Scientist: A methionine lies exposed on a strand of our target, a DUF3168 domain-containing protein from Bacteroidaceae, in a site that mixes aromatic and acidic residues. A 77-residue minibinder covers it.

Target: MSLSVAEHILSRMNLSEELKVKVGDRMYPVALSAETKFPFICYERTSVSPLRTKDIRSGEDAVTVDVFVFSDNYKESVQVAEMVRKTLDCTGGIYSTFQVTECYMEDAMESFSENVYMQQLVFNLTTTSV

Starting binder: SLNLSPAEIRDYERRLREAQAELRRLEAEMREAFARDAAAGLSEAVQARRYHPYLKQRGLILLLILLLRMILQAAAQ

Folding the sequences together gives this model.
């Protein structure tokens, strides 16, 4: 069920004109296919979230998605990360096989390595089947 | 593109394999920790705080993997 949650992430980010100005189409699934031009975004469903046993009465699944912003400029990494939070936090959406009933940012972390700034945003999504 | 010697390319490839292996070890460790906490009946809030350091460490490893792939991709051009 939760394999399609990237559709919510991409749908929302593609609606943000300010994000499109900064990153263009450089929004990639999974870190392994990184683009070399800054700034860019990667997103990935985390395999280590604290998943609860599915509540039969609710029919809801909880899914955690990381969104990473990469830049060689610190201020830019923060600005783009704030744009991502703005477009994703407290959102929902309806898609062909599932619905996101809740999406909120749980945590944010920053790192710096090899002259690259990374902002890591952790979002929790609640999904139901359609 | 980067001009890397064959030895340098092999070194970067080795580092990439090591980072990928470390990621899998960390994820396995986290799954075990979460399973223990859930069996012990800890609340979701307590569990979230307990694995925040794992999430940060995972993010750092993913950043390293990305940088190594960028270097190797540039060298292949």
């Amino acid at each position: 069920m939760s394999l399609s949650v990237a559709e919510h992430i991409l749908s929302r980010m593609n609606l943000s004109e300010e994000l499109k100005v900064k990153v263009g189409d450089r929004m990639y699934p999974v870190a392994l296919s990184a683009e070399t031009k800054f700034p860019f975004i990667c997103y990935e469903r985390t395999s280590v979230s604290p998943l609860r046993t599915k509540d039969i009465r609710s029919g809801e699944d909880a899914v955690t998605v990381d969104v990473f912003v990469f830049s060689d400029n610190y201020k830019e990494s923060v600005q783009v990360a704030e744009m991502v939070r703005k477009t994703l936090d407290c959102t929902g959406g309806i898609y062909s096989t599932f619905q996101v009933t809740e999406c909120y940012m749980e945590d944010a972390m920053e790192s710096f390595s090899e002259n690259v700034y990374m902002q890591q945003l952790v979002f929790n999504l609640t999904t139901t089947s359609v | 593109s980067l001009n890397l010697s064959p030895a340098e390319i092999r070194d970067y490839e080795r580092r990439l394999r090591e980072a990928q292996a470390e990621l899998r070890r960390l994820e396995a460790e986290m799954r075990e920790a979460f399973a223990r906490d859930a069996a012990a009946g800890l609340s979701e809030a307590v569990q979230a705080r307990r694995y925040h350091p794992y999430l940060k460490q995972r993010g750092l490893i993913l950043l390293l993997i990305l940088l190594l792939r960028m270097i190797l991709q540039a060298a292949a051009q």

How should I read the results?

Colleague: Every structure and every shift in binding comes from computation, not measurement. Each round is compared with the template, the best design so far.

Scientist: Binder L67, on helix 2, rests against target S113, E114 and V116. What does L67→R do?

Colleague: It is predicted to destabilize the complex. No reliable pose emerges, but a charge may be a poor substitute for leucine against V116.

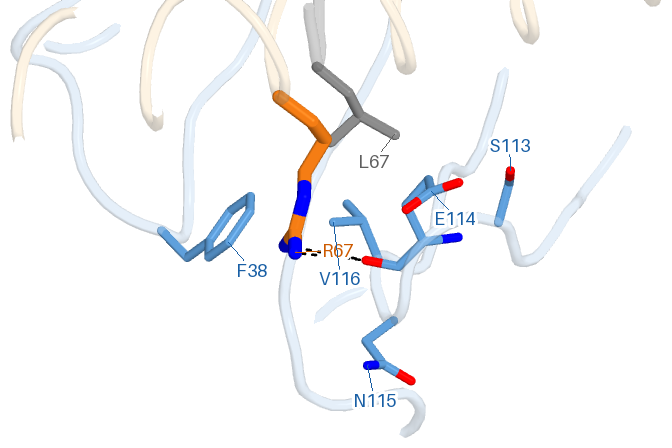
L67→R, with the old side chain gray, the new one orange, and target S113, E114 and V116 blue. Only one of the repeated predictions is pictured each time, with dashes for its possible hydrogen bonds; a bond that most other predictions lack is treated as absent in the text.

Scientist: On the same helix, K56 grazes that methionine, target M109. What about K56→I?

Colleague: The change is predicted to be deleterious. Without a trustworthy pose, the cause stays open.

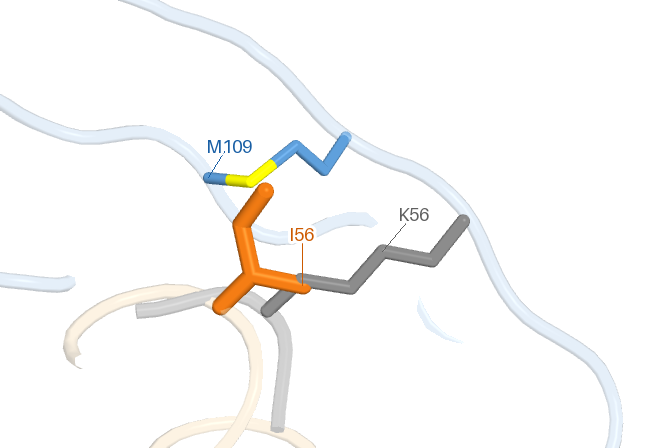
K56→I beside target M109.

Scientist: On helix 1, binder E27 leans on target V48. And E27→L?

Colleague: That is predicted to destabilize the complex. Leucine might seem to suit valine, but the structure is too uncertain to explain the loss.

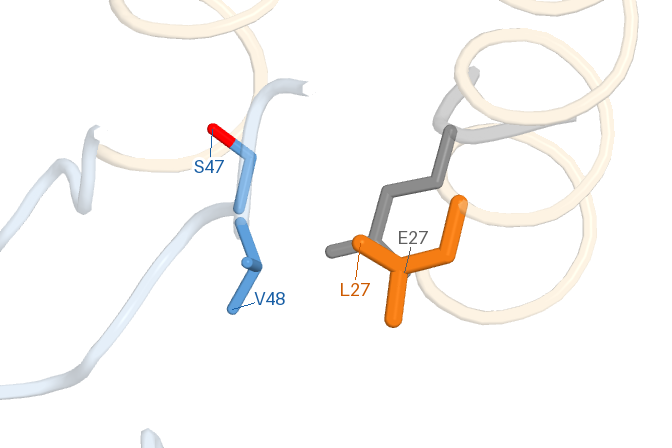
E27→L near target S47 and V48.

Scientist: Back on helix 2, L60 lies against target S111. How does L60→M fare?

Colleague: It is predicted to be neutral, so the template stays. Methionine only brushes target S111 and M118, apparently offering the serine no more than leucine does.

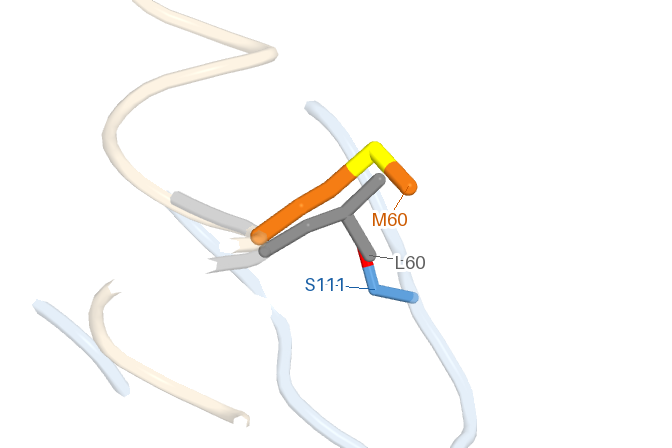
L60→M beside target S111.

Scientist: Binder Q73 hardly reaches A34 in a target loop. What comes of Q73→H?

Colleague: The prediction is neutral. Histidine contacts target A34 and E35 and hydrogen-bonds to the latter, so added contacts need not mean added stability.

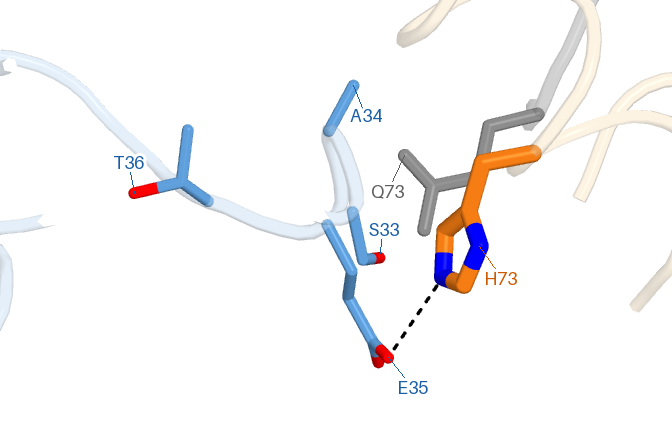
Q73→H with target S33, A34, E35 and T36.

Scientist: Binder R69 just skims target L32 in that loop. Suppose we take R69→A?

Colleague: It is predicted to be deleterious. There is no dependable pose, and so faint a contact doesn't explain the result.

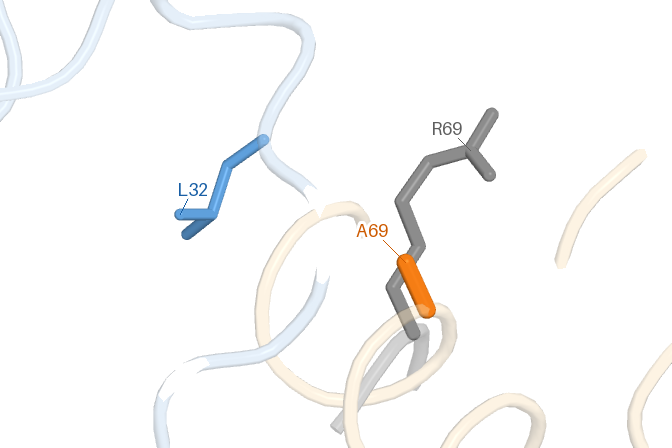
R69→A near target L32.

Scientist: What about L60→D, replacing the binder leucine against target S111?

Colleague: This is predicted to stabilize the complex greatly, and it enters the template. Aspartate hydrogen-bonds to S111, whose hydroxyl probably prefers a good acceptor to leucine or methionine. Other new contacts may help: binder R31 bonds to target S47, binder K56 bonds to the backbone of target E110, and binder L63 meets S111.

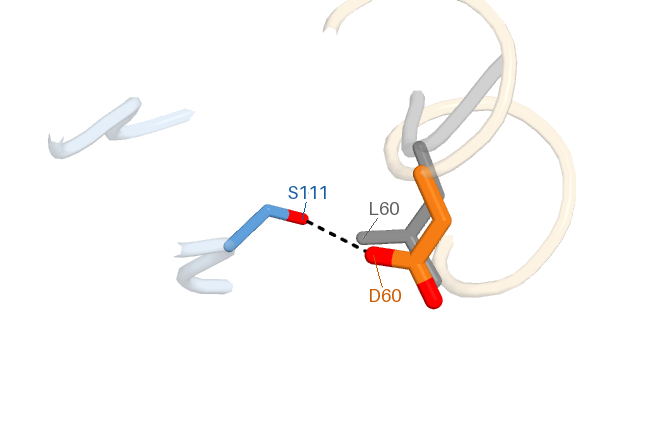
L60→D beside target S111.

Scientist: With binder K56 now bonded to the backbone of target E110, what does K56→L do?

Colleague: It is predicted to be strongly deleterious. Leucine settles against target M109 but cannot donate that hydrogen bond, which may matter in this template.

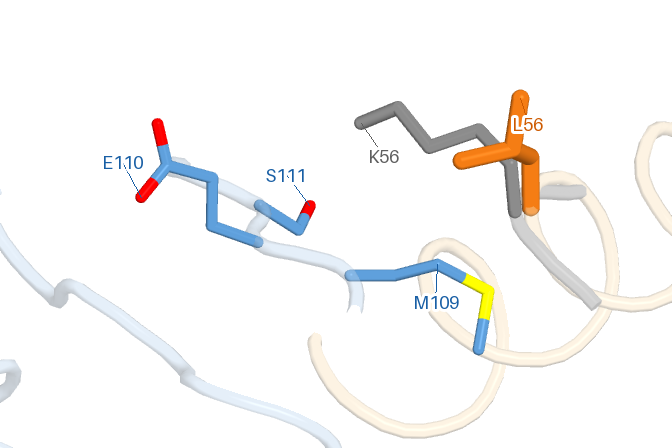
K56→L with target M109, E110 and S111.

Scientist: Binder Y51, on helix 2, sits against target P50. And Y51→R?

Colleague: The change is predicted to be beneficial and joins D60 in the template. Arginine forms a salt bridge with target E106, the likely source of the gain. Binder A48 also meets E106, and binder L55 gains a backbone hydrogen bond to target Q120. In exchange, binder E44 nears the like-charged E106, binder F34 leaves target S49, and binder K56 loses its bond to target E110.

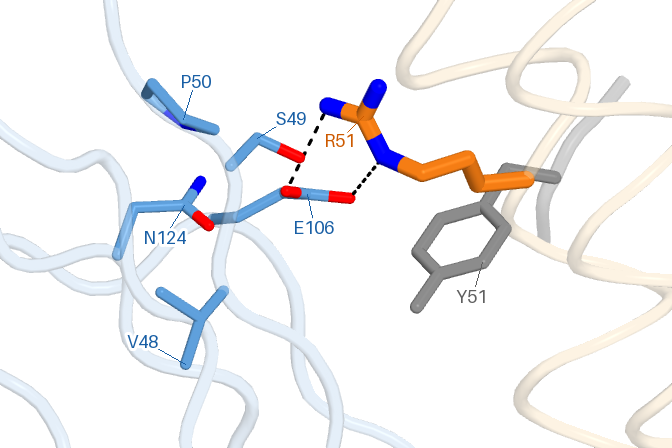
Y51→R with target P50 and E106.

Scientist: That leaves binder K56 resting on target M109. How about K56→F?

Colleague: It is predicted to be neutral, so lysine stays. The ring spreads over target D107, A108, M109, Q120 and V122, but the pose shifts and binder R51 loses its bridge to target E106. The gains and losses may cancel.

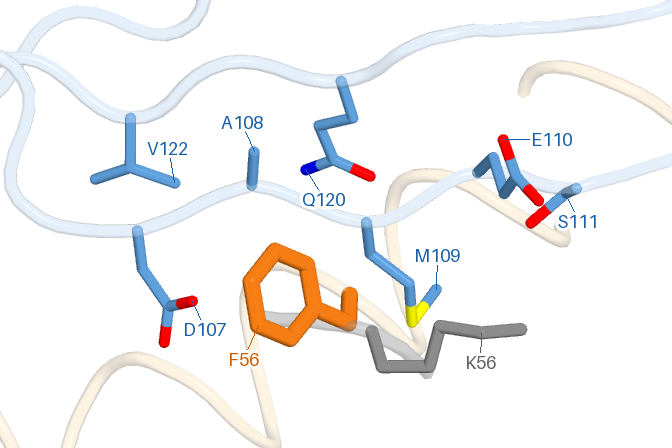
K56→F among target D107, A108, M109, Q120 and V122.

Scientist: Farther along helix 2, L66 nestles against target F40 and F70. What follows from L66→M?

Colleague: Predicted stability is essentially unchanged. Methionine touches the same rings, probably serving as an equivalent nonpolar partner.

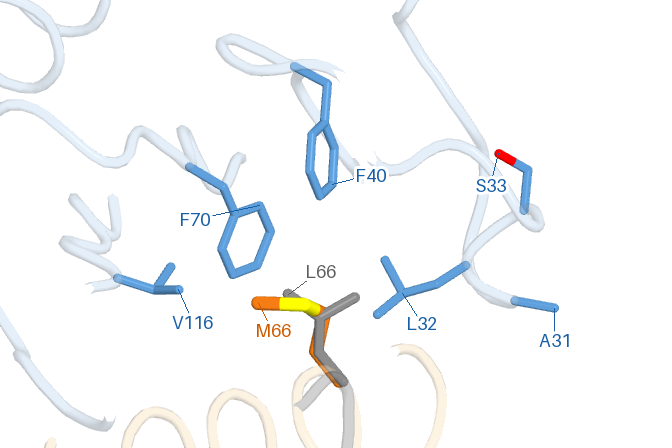
L66→M with target F40 and F70.

Scientist: Binder L55 contacts target M109 and V122 and has that backbone bond to Q120. What does L55→R do?

Colleague: It is predicted to stabilize the complex and is carried forward with D60 and R51. Arginine keeps those contacts and adds a salt bridge to target E106. Its hydrocarbon stem seems to stand in for leucine while its charged tip reaches the acid.

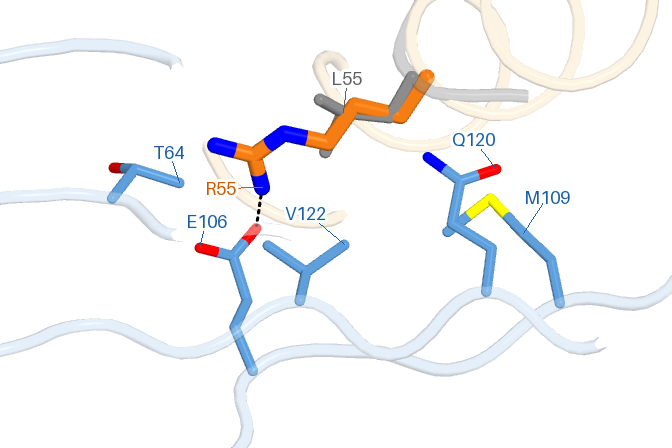
L55→R with target E106, M109, Q120 and V122.

Scientist: Binder R51 also pairs with target E106. What happens with R51→I?

Colleague: That is predicted to be deleterious. Isoleucine lies against target P50, and helix 1 regains contact with target V48 and S49. However, this position's salt bridge goes, as does the backbone bond from binder R55 to target Q120. As with tyrosine, covering the proline seems worth less than pairing charges.

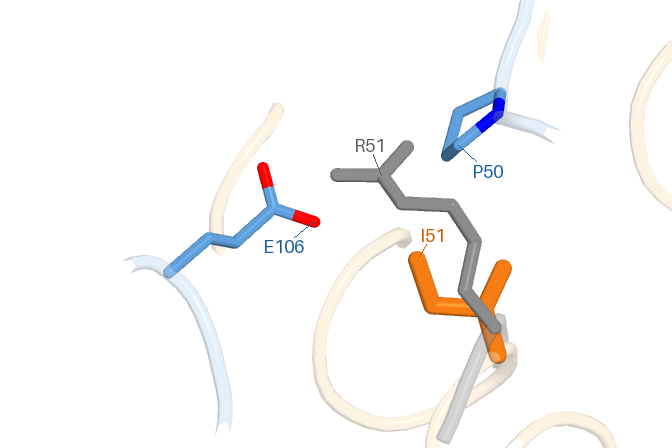
R51→I with target P50 and E106.

Scientist: And L66→F, where the binder's leucine meets target F40 and F70?

Colleague: This round is predicted to be neutral. Phenylalanine keeps both partners and adds target F38 and V116, suggesting room for a larger side chain but no reward for it.

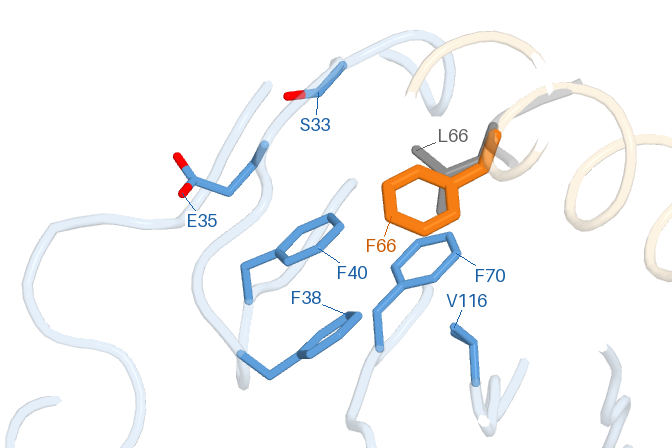
L66→F among target F38, F40, F70 and V116.

Scientist: In this template, binder R69 hydrogen-bonds to the backbone of target A31 and L32. What about R69→K?

Colleague: No real effect on stability is predicted. Lysine keeps the bond to L32, and binder L62 gains contact with that residue, perhaps offsetting the lost bond to A31.

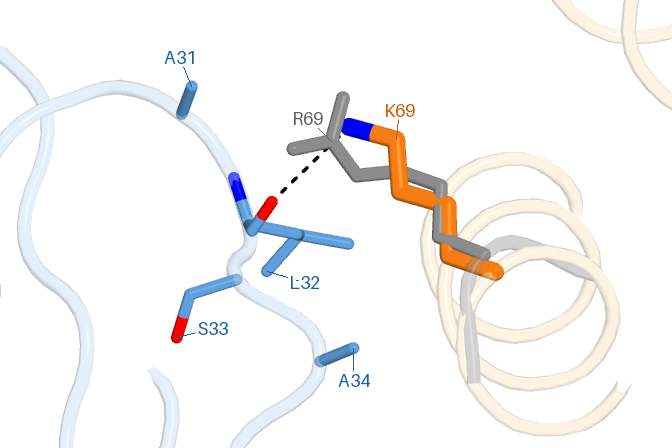
R69→K beside target A31 and L32.

Scientist: Binder L62 presses on F68 in a target strand. How does L62→I fare?

Colleague: It is predicted to be neutral. Isoleucine meets the same ring, so the branching appears to matter little.

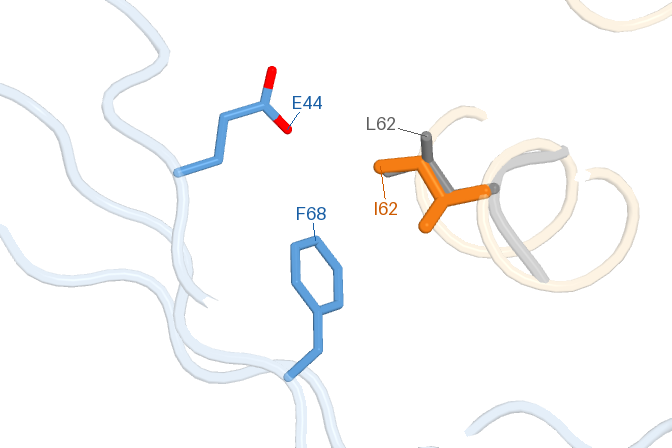
L62→I with target E44 and F68.

Scientist: What does R69→A do here, where the binder's arginine bonds to the backbone of target A31 and L32?

Colleague: Here it is predicted to be neutral, and the template stands. Alanine only grazes target L32 and A34. The contacts don't explain why the same change is deleterious in the starting binder, though a better-anchored interface may be more forgiving.

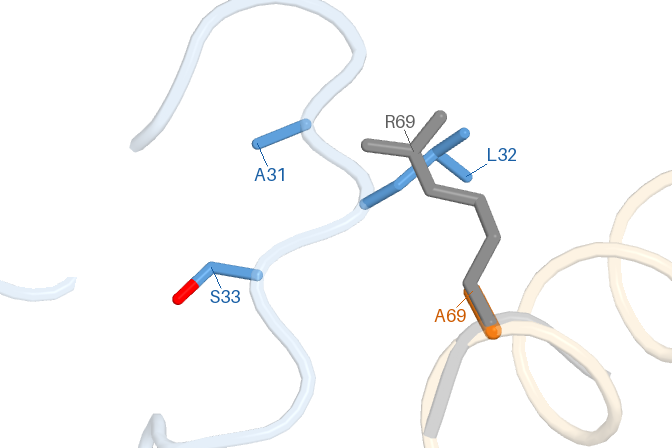
R69→A near target A31, L32 and S33.

Scientist: Which design comes out best overall?

Colleague: The one carrying Y51→R + L55→R + L60→D, whose complex is predicted to be far more stable than the starting one.

Its sequence: SLNLSPAEIRDYERRLREAQAELRRLEAEMREAFARDAAAGLSEAVQARRRHPYRKQRGDILLLILLLRMILQAAAQ

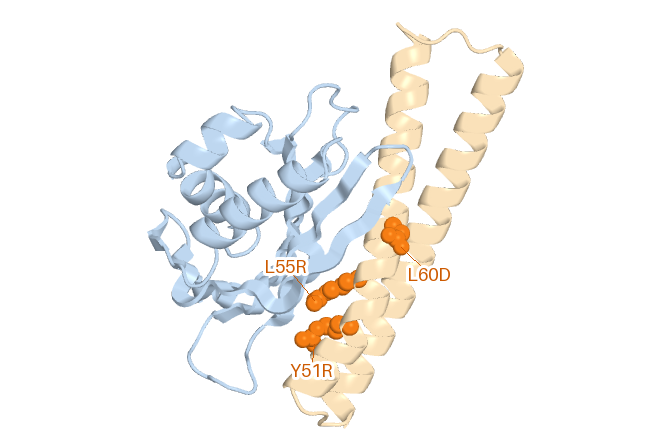
The whole complex, with the target pale blue, the binder pale orange, and Y51→R + L55→R + L60→D as orange spheres.

Scientist: So what does this target want from a binder?

Colleague: The predictions favor a helix that combines polar anchors with a nonpolar face. On the binder, that means aspartate at 60 for target S111, and arginines at 51 and 55 for target E106, with R55 also covering target M109 and V122. Binder H52 bonds to target D107, and binder R58 bridges target E44 and D66, though neither is varied here.

Binder L62, L63, L66, L67 and M70 cover the nonpolar patch around target F38, F40, F68, F70 and V116. Positions 62 and 66 accept the other hydrophobic side chains tried, without predicted gain.

The predictions disfavor arginine at binder position 67, leucine at 27, isoleucine at 51, and leucine or isoleucine in place of K56. Trimming R69 is tolerated only in the later template. Overall, they reward matching the target's hydroxyl and acidic groups more than adding nonpolar bulk.